# Editing a nanobody against an anticodon-binding domain

The target was an Actinomycetota protein containing a class I aminoacyl-tRNA synthetase anticodon-binding domain, and the sequence used may cover only one domain. The site was a largely hydrophobic patch of helix and loop residues that also included two glutamates.

Target sequence: MVLLGEAPEMLAFLFTAGDAVVIEEDARATLKEGAADVLDAAIGALEPLEDFSAEPIQAALREAIVDGLGVKPRLAFGPLRVAVSGRRISPPLFESMEILGRESSLGRLRALRASL

Starting nanobody (VHH): EVQLVESGGGTVQPGGSLRLSCEVSGTNFRILIMGWDRQAPGKQRELVATILLGSFKEYADSVKGRFAISRDKDKNTVYLEMNNLKPEDTAVYYCDVFWRNDRTGLRVSSWGQGTQVTVSS

Predicted structure:
């Protein structure tokens, strides 16, 4: 994989420093009332998660957001996708978080949360 | 520390097929992203195909429908199946990987020496 300039725009966020992620206007516009609650639940579920890999991440987030907040699965992860990638459409969220690692993933969630 | 070995290149006629392989070996590594780039003489290096941890794949528009990327997680091997090859596919094909060093936590990009694909008419 060539990191500089040659990565598809769809994948660019995986190689961007967390504090340099830009939230696109159309992505920010998708954030509805309740986005803050989703981000808080996600941060709370992921901070103690010992195994930061895609399947454990998915399980923790589904429990905290789908089960815990009653958000339908199709709608549950939009705010997280915006926080992590800066976009409405991105590669699979949970795999992206594993690739980024714990610190980068949480930092992105917290940054978006603080902006709300 | 990883070593990448590409194989499967060669010369074929237009419309032919080839399967490239890239085996990743080394110690203390976890593969995060695998992919293939190519560079034709006098041209810029371009992305051909990428595969993430699971099944998410991305292709250059010029190869969609003709090329298929896959990986064997047990062997740390990525493949590129190239079908309906055209003269413009002639290039050196490079395997590249994005990996995490399990000892240091650092994320590193590595690529191989390349394998030649020639489509002659």
């Amino acid at each position: 994989m060539v990191l500089l300039g040659e990565a598809p725009e769809m994948l660019a966020f995986l190689f961007t420093a967390g504090d340099a992620v830009v939230i696109e206007e159309d992505a920010r516009a998708t954030l509805k009332e309740g986005a803050a609650d989703v981000l808080d639940a996600a941060i709370g579920a992921l901070e103690p998660l010992e195994d930061f890999s895609a399947e454990p991440i998915q399980a923790a987030l589904r429990e905290a957001i789908v089960d815990g907040l009653g958000v339908k699965p199709r709608l549950a992860f939009g705010p997280l996708r915006v926080a992590v990638s800066g976009r409405r459409i991105s590669p699979p969220l949970f795999e992206s978080m594993e690739i980024l690692g714990r610190e980068s993933s949480l930092g992105r969630l917290r940054a978006l949360r603080a902006s709300l | 520390e990883v070593q990448l070995v590409e194989s499967g290149g060669g010369t074929v006629q237009p419309g032919g097929s080839l399967r490239l392989s890239c085996e990743v070996s080394g110690t203390n590594f976890r593969i995060l992203i695998m992919g293939w780039d190519r560079q034709a003489p006098g041209k810029q290096r371009e992305l051909v195909a990428t595969i993430l941890l699971g099944s998410f794949k991305e292709y250059a528009d010029s190869v969609k429908g003709r090329f298929a990327i896959s990986r064997d997680k047990d062997k740390n091997t990525v493949y590129l199946e190239m079908n309906n090859l055209k003269p413009e596919d002639t290039a050196v094909y490079y395997c590249d990987v994005f990996w995490r060093n399990d000892r240091t936590g650092l994320r590193v990009s590595s690529w191989g020496q390349g394998t030649q694909v020639t489509v002659s008419s």

Every structure and outcome here was a computed prediction, with nothing measured experimentally. Numbering runs sequentially along each chain rather than by an antibody scheme. All edits were on the binder, and each variant was built from, and compared with, the best design so far.

## Arg107Met

Arg107Met sent predicted affinity far down. In CDR3, Arg107 had hydrogen-bonded to the backbone of target Ile99, and the variant could not be placed confidently on the target. Methionine's side chain cannot donate that bond, which may explain the loss.

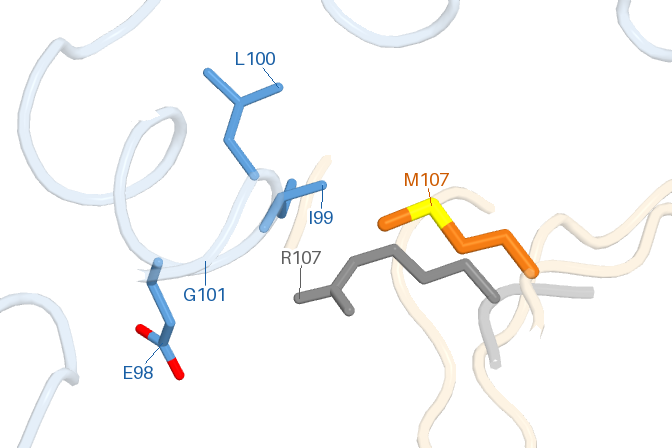
Arg107Met beside target Glu98, Ile99 and Leu100, with the old side chain gray, the new one orange and the target blue. Only one of the repeated predictions is pictured each time, with dashes for its possible hydrogen bonds; the discussion ignores those that don't recur across predictions.

## Leu52Gln

With Leu52Gln, the binder was predicted to grip the target far worse. Leu52, in CDR2, had nestled among target Leu11, Leu14, Pro91 and Ile99. No reliable pose emerged, but a polar amide would probably be costly to bury there.

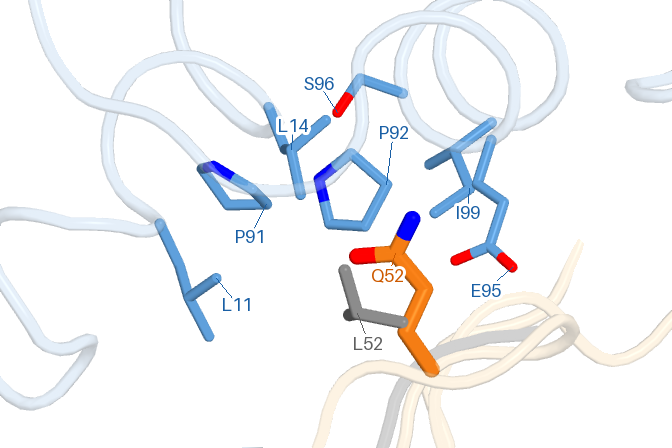
Leu52Gln, laid onto the earlier pose, among target Leu11, Leu14, Pro91 and Ile99.

## Leu52Phe

In this model, Leu52Phe appeared to leave the binder far worse at binding. Leucine's hydrophobic packing gave way to an uncertain placement. Phenylalanine is also nonpolar, so its larger, rigid ring may simply not have fitted.

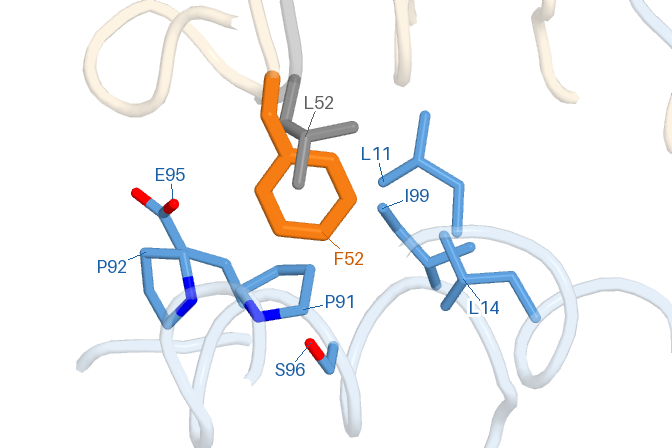
Leu52Phe among target Leu11, Leu14, Pro91 and Ile99.

## Arg30His, Leu52Glu and Val97Ala

Arg30His, Leu52Glu and Val97Ala together lowered predicted affinity sharply, leaving no dependable pose. Arg30, in CDR1, had formed a salt bridge with target Glu98, while binder Val97 had no steady contact. A charge in Leu52's hydrophobic pocket was a plausible cause, but was not tested alone.

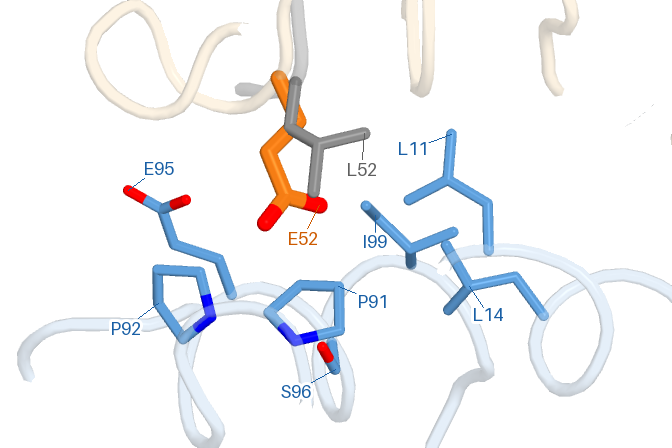
Leu52Glu, overlaid on the earlier pose, near target Leu11, Leu14 and Ile99.

## Leu32Ile, Thr50Tyr and Arg107Lys

With Leu32Ile, Thr50Tyr and Arg107Lys, the modelled grip was worse. Binder Leu32 and Arg107 had both contacted target Ile99, and Thr50 had rested against target Met1 and Leu11. The new arrangement was uncertain, so tyrosine's bulk and lysine's shorter reach were only possible explanations.

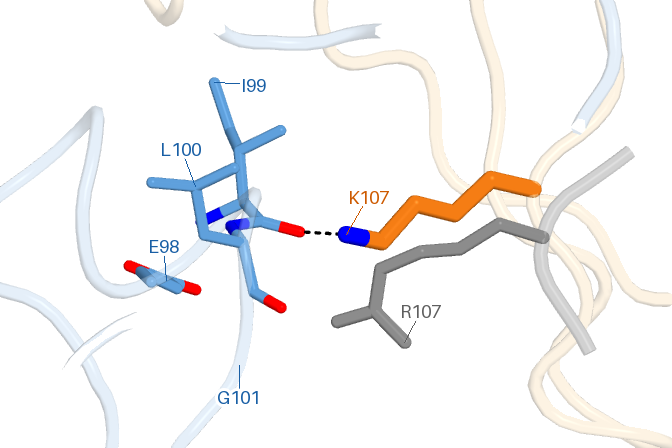
Arg107Lys beside target Glu98, Ile99 and Leu100.

## Thr50Met, Leu53Tyr and Phe98Ile

In the prediction, Thr50Met, Leu53Tyr and Phe98Ile left the binder worse at binding. Besides Thr50's contacts, the edits put at risk Leu53's packing against target Glu95, Glu98 and Ile99, and Phe98's against target Phe15 and Ile99. No trustworthy pose resulted, and the three effects could not be separated.

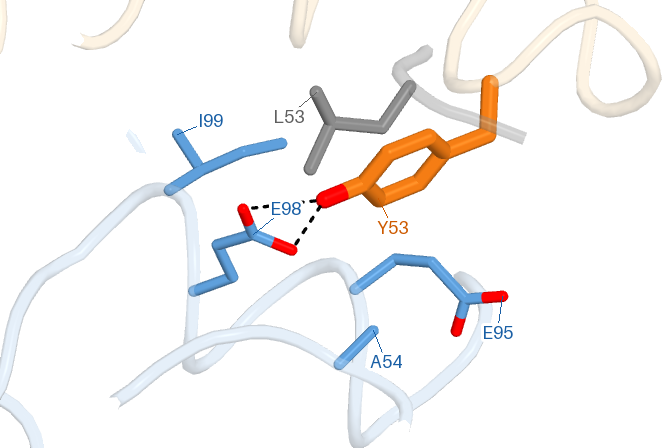
Leu53Tyr near target Glu95, Glu98 and Ile99.

## Leu52Ile

Leu52Ile brought a large drop in computed affinity, and the binder had no convincing placement. Isoleucine matches leucine in size but branches closer to the backbone. Together with the glutamine and phenylalanine results, this suggested that the pocket selected for shape as well as hydrophobicity.

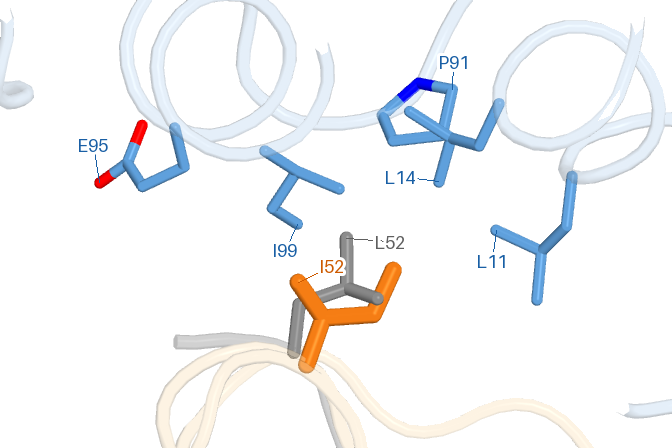
Leu52Ile among target Leu11, Leu14, Pro91 and Ile99.

## Gly54Asn

With Gly54Asn, the binder was expected to grip about the same. Neither residue made steady target contact from this CDR2 position, consistent with the neutral result. The starting nanobody remained the best design so far.

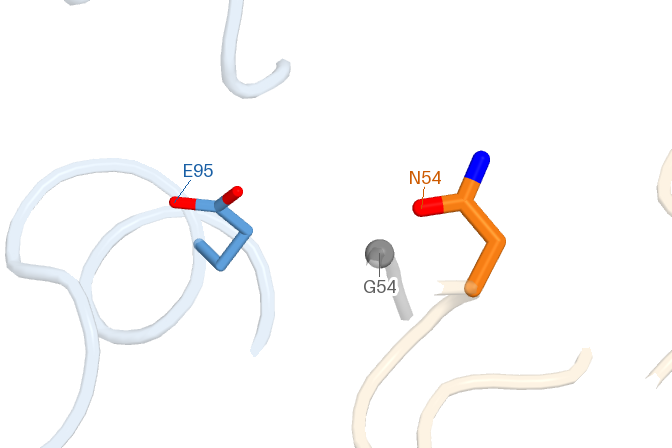
Gly54Asn near target Glu95.

## Glu58Val

In this model, Glu58Val appeared to make the binder better at binding, and the edit was carried forward. The CDR2 glutamate had lain against target Pro8, whereas valine touched target Leu11. A compact nonpolar side chain probably suited this hydrophobic helix better than a carboxylate did.

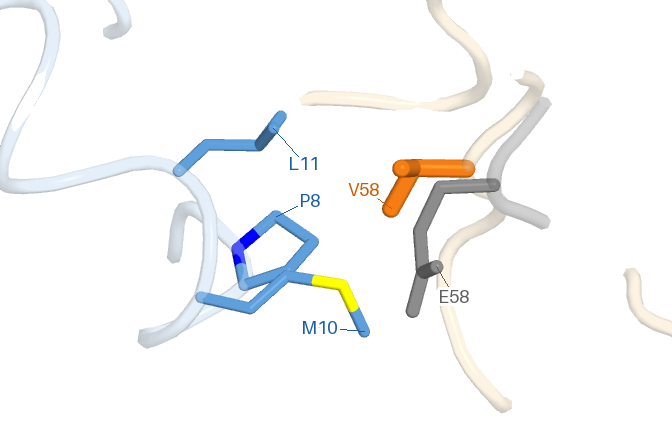
Glu58Val beside target Pro8, Met10 and Leu11.

## Ser109Arg

Ser109Arg raised predicted affinity and joined Glu58Val in the best design so far. The CDR3 serine had no steady contact, but arginine reached target Phe15, and its long side chain is well suited to lying against aromatic rings. Elsewhere, target Glu95 gained packing from binder Leu52 and a backbone hydrogen bond with Leu53, so some benefit may have been indirect.

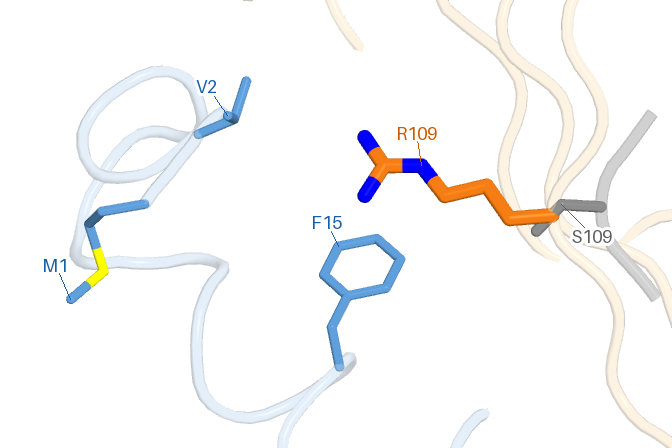
Ser109Arg near target Met1, Val2 and Phe15.

## Leu53Phe, Gly54Lys and Phe56Met

With Leu53Phe, Gly54Lys and Phe56Met, the predicted grip was far worse, and the pose shifted. Phe53 spread onto target Leu14, Pro91, Pro92 and Ser96, while Met56 left those prolines and lay against target Met10 and Leu11. The backbone hydrogen bonds linking binder positions 53 and 54 to target Glu95 disappeared.

Binder Ile33, Thr50 and Leu52 also lost contact with target Phe15, Leu11 and Leu14, respectively. New contacts from binder Leu32 and Arg107 apparently did not compensate.

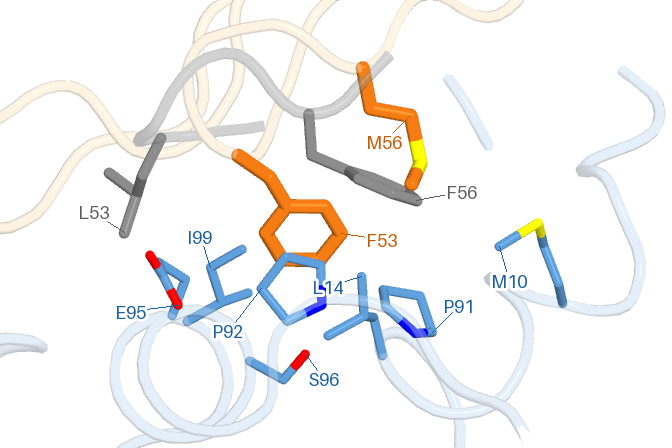
Leu53Phe and Phe56Met near target Met10, Leu14, Pro91, Pro92 and Glu95.

## Gly54Ser, Val58Trp and Arg109Trp

As modelled, Gly54Ser, Val58Trp and Arg109Trp left the binder far worse at binding, with its position unresolved. Gly54 had bonded to target Glu95, Val58 had by now covered target Pro8, Met10 and Leu11, and Arg109 had met target Phe15. Two tryptophans may have crowded the interface, though serine could also have disturbed the loop.

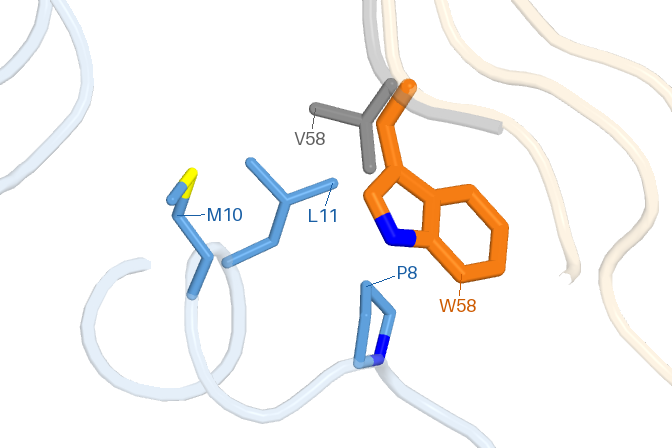
Val58Trp beside target Pro8, Met10 and Leu11.

## Arg107Ile

Arg107Ile cut predicted affinity steeply and gave no reliable pose. Arginine had been bonding to the backbone of target Glu98 and Ile99. Like methionine, isoleucine has no side-chain donor, which strengthened the case that these bonds mattered.

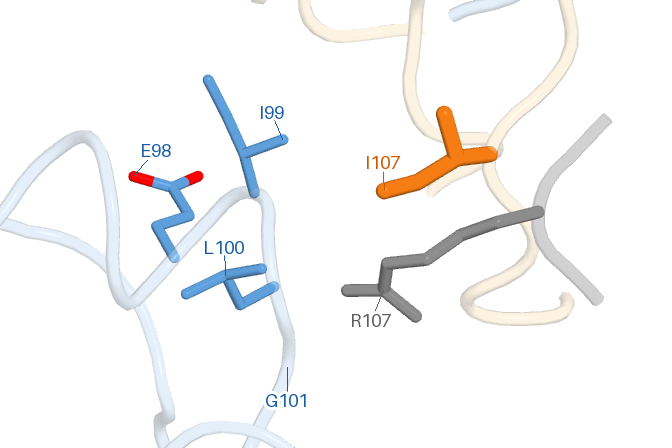
Arg107Ile beside target Glu98, Ile99 and Leu100.

## Arg30Leu, Ile33Thr and Arg107Thr

With Arg30Leu, Ile33Thr and Arg107Thr, the computed grip was far worse and the placement doubtful. Arg30 had only grazed target Glu98, but Ile33, in CDR1, had packed against target Phe15 and Ile99. The threonines plausibly offered too little hydrophobic surface at 33 and too little reach at 107.

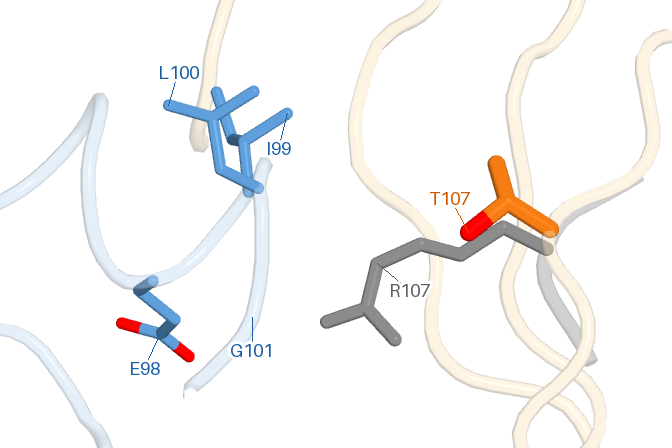
Arg107Thr, laid onto the earlier pose, near target Glu98, Ile99 and Leu100.

## Arg30Tyr, Leu52Ile and Arg107Gly

In this model, Arg30Tyr, Leu52Ile and Arg107Gly appeared to weaken binding greatly, and the new contacts could not be established. Leu52Ile had already fared badly alone, and glycine removed the side chain that had bonded to the target backbone. Tyrosine's contribution was unknown.

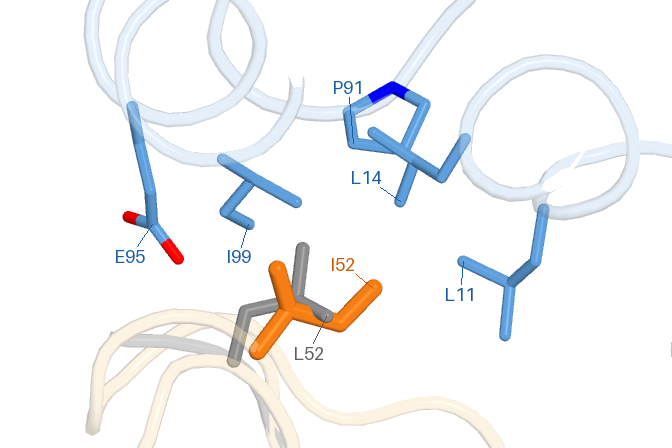
Leu52Ile, overlaid on the earlier pose, among target Leu14, Pro91 and Ile99.

## Leu53Tyr, Arg107Tyr and Arg109Ile

Leu53Tyr, Arg107Tyr and Arg109Ile pushed expected affinity far down, without a credible pose. The original residues had engaged the target around Glu95, at the backbone of Glu98 and Ile99, and at Phe15, respectively. Disturbing any of these could have contributed.

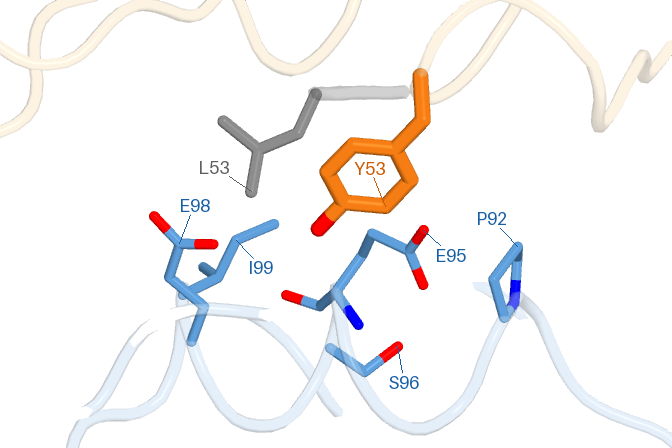
Leu53Tyr near target Pro92, Glu95, Glu98 and Ile99.

## Arg30Asn, Val58Thr and Arg109Tyr

With Arg30Asn, Val58Thr and Arg109Tyr, the binder was predicted to hold on far less well. Asn30 made no steady contact, Thr58 kept only target Leu11, and Tyr109 touched target Met1 instead of Phe15. Target Glu95 lost Leu52's packing and Leu53's backbone bond. The contacts gained with Ser109Arg were thus undone, although a polar hydroxyl at 58 may also have hurt.

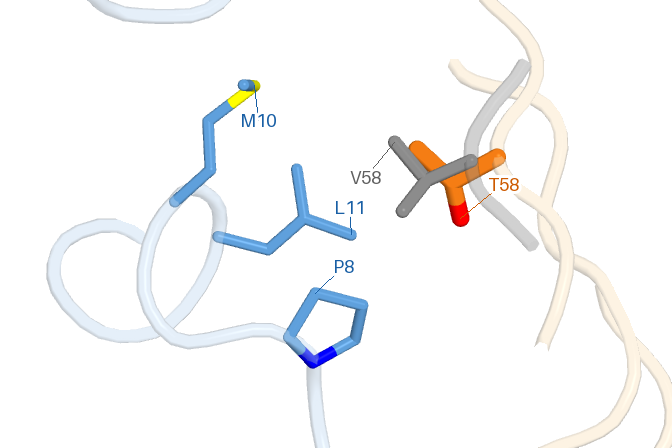
Val58Thr beside target Pro8, Met10 and Leu11.

## Leu53Phe

In the prediction, Leu53Phe alone left the binder far worse at binding. Leucine had fitted against target Glu95, Glu98 and Ile99 while making a backbone bond with Glu95, and the variant could not be placed reliably. Every variant with an aromatic residue here had lost ground, suggesting limited room for a ring.

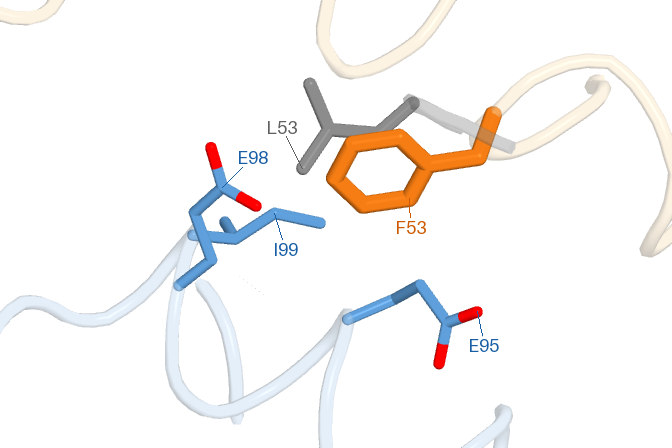
Leu53Phe near target Glu95, Glu98 and Ile99.

## Arg30Gln, Phe56Tyr and Leu106Glu

Arg30Gln, Phe56Tyr and Leu106Glu moved predicted affinity up, and all three were kept. Gln30 gave up a marginal contact with target Glu98, Tyr56 retained target Pro91 and Pro92 but left Met10, and CDR3 position 106 had no steady contact before or after. Binder Arg107 gained a bond to the backbone of target Leu100, while Leu52 lost target Glu95. These contacts did not clearly explain the gain, and no single edit could be credited.

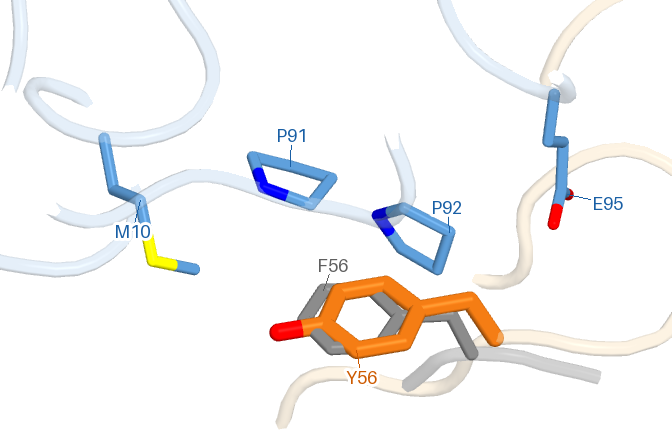
Phe56Tyr near target Met10, Pro91, Pro92 and Glu95.

## The resulting design and what the target wanted

The overall best design carried Arg30Gln, Phe56Tyr, Glu58Val, Leu106Glu and Ser109Arg. It was predicted to bind far better than the starting nanobody, with moderate confidence in its interface.

Final sequence: EVQLVESGGGTVQPGGSLRLSCEVSGTNFQILIMGWDRQAPGKQRELVATILLGSYKVYADSVKGRFAISRDKDKNTVYLEMNNLKPEDTAVYYCDVFWRNDRTGERVRSWGQGTQVTVSS

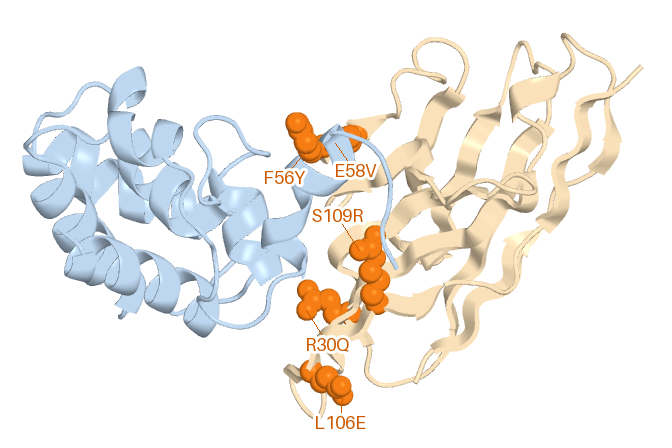
The whole final complex, with the target pale blue, the binder pale orange and the side chains that differ from the start as orange spheres.

The predictions favored a closely fitted hydrophobic center, with binder Leu52 against target Leu14, Pro91 and Ile99, and Leu53 against target Glu95, Glu98 and Ile99. Binder Leu32, Ile33 and Phe98 added nonpolar packing around target Phe15 and Ile99, though none was edited alone. Polar anchors came from Arg107, bonding to the backbone of target Ile99 and Leu100, and from Leu53 and Ser55, bonding with target Glu95.

Around that center, the predictions preferred a small hydrophobic valine at binder position 58 and a long arginine at 109, reaching target Phe15. Either phenylalanine or tyrosine at 56 covered the target prolines, and the starting salt bridge from position 30 appeared dispensable.

They argued against polar, larger or differently branched residues at 52, aromatic rings at 53, and nonpolar replacements for Arg107. Bulky aromatics at 58 and 109 also looked unfavorable, although that evidence came only from combined edits.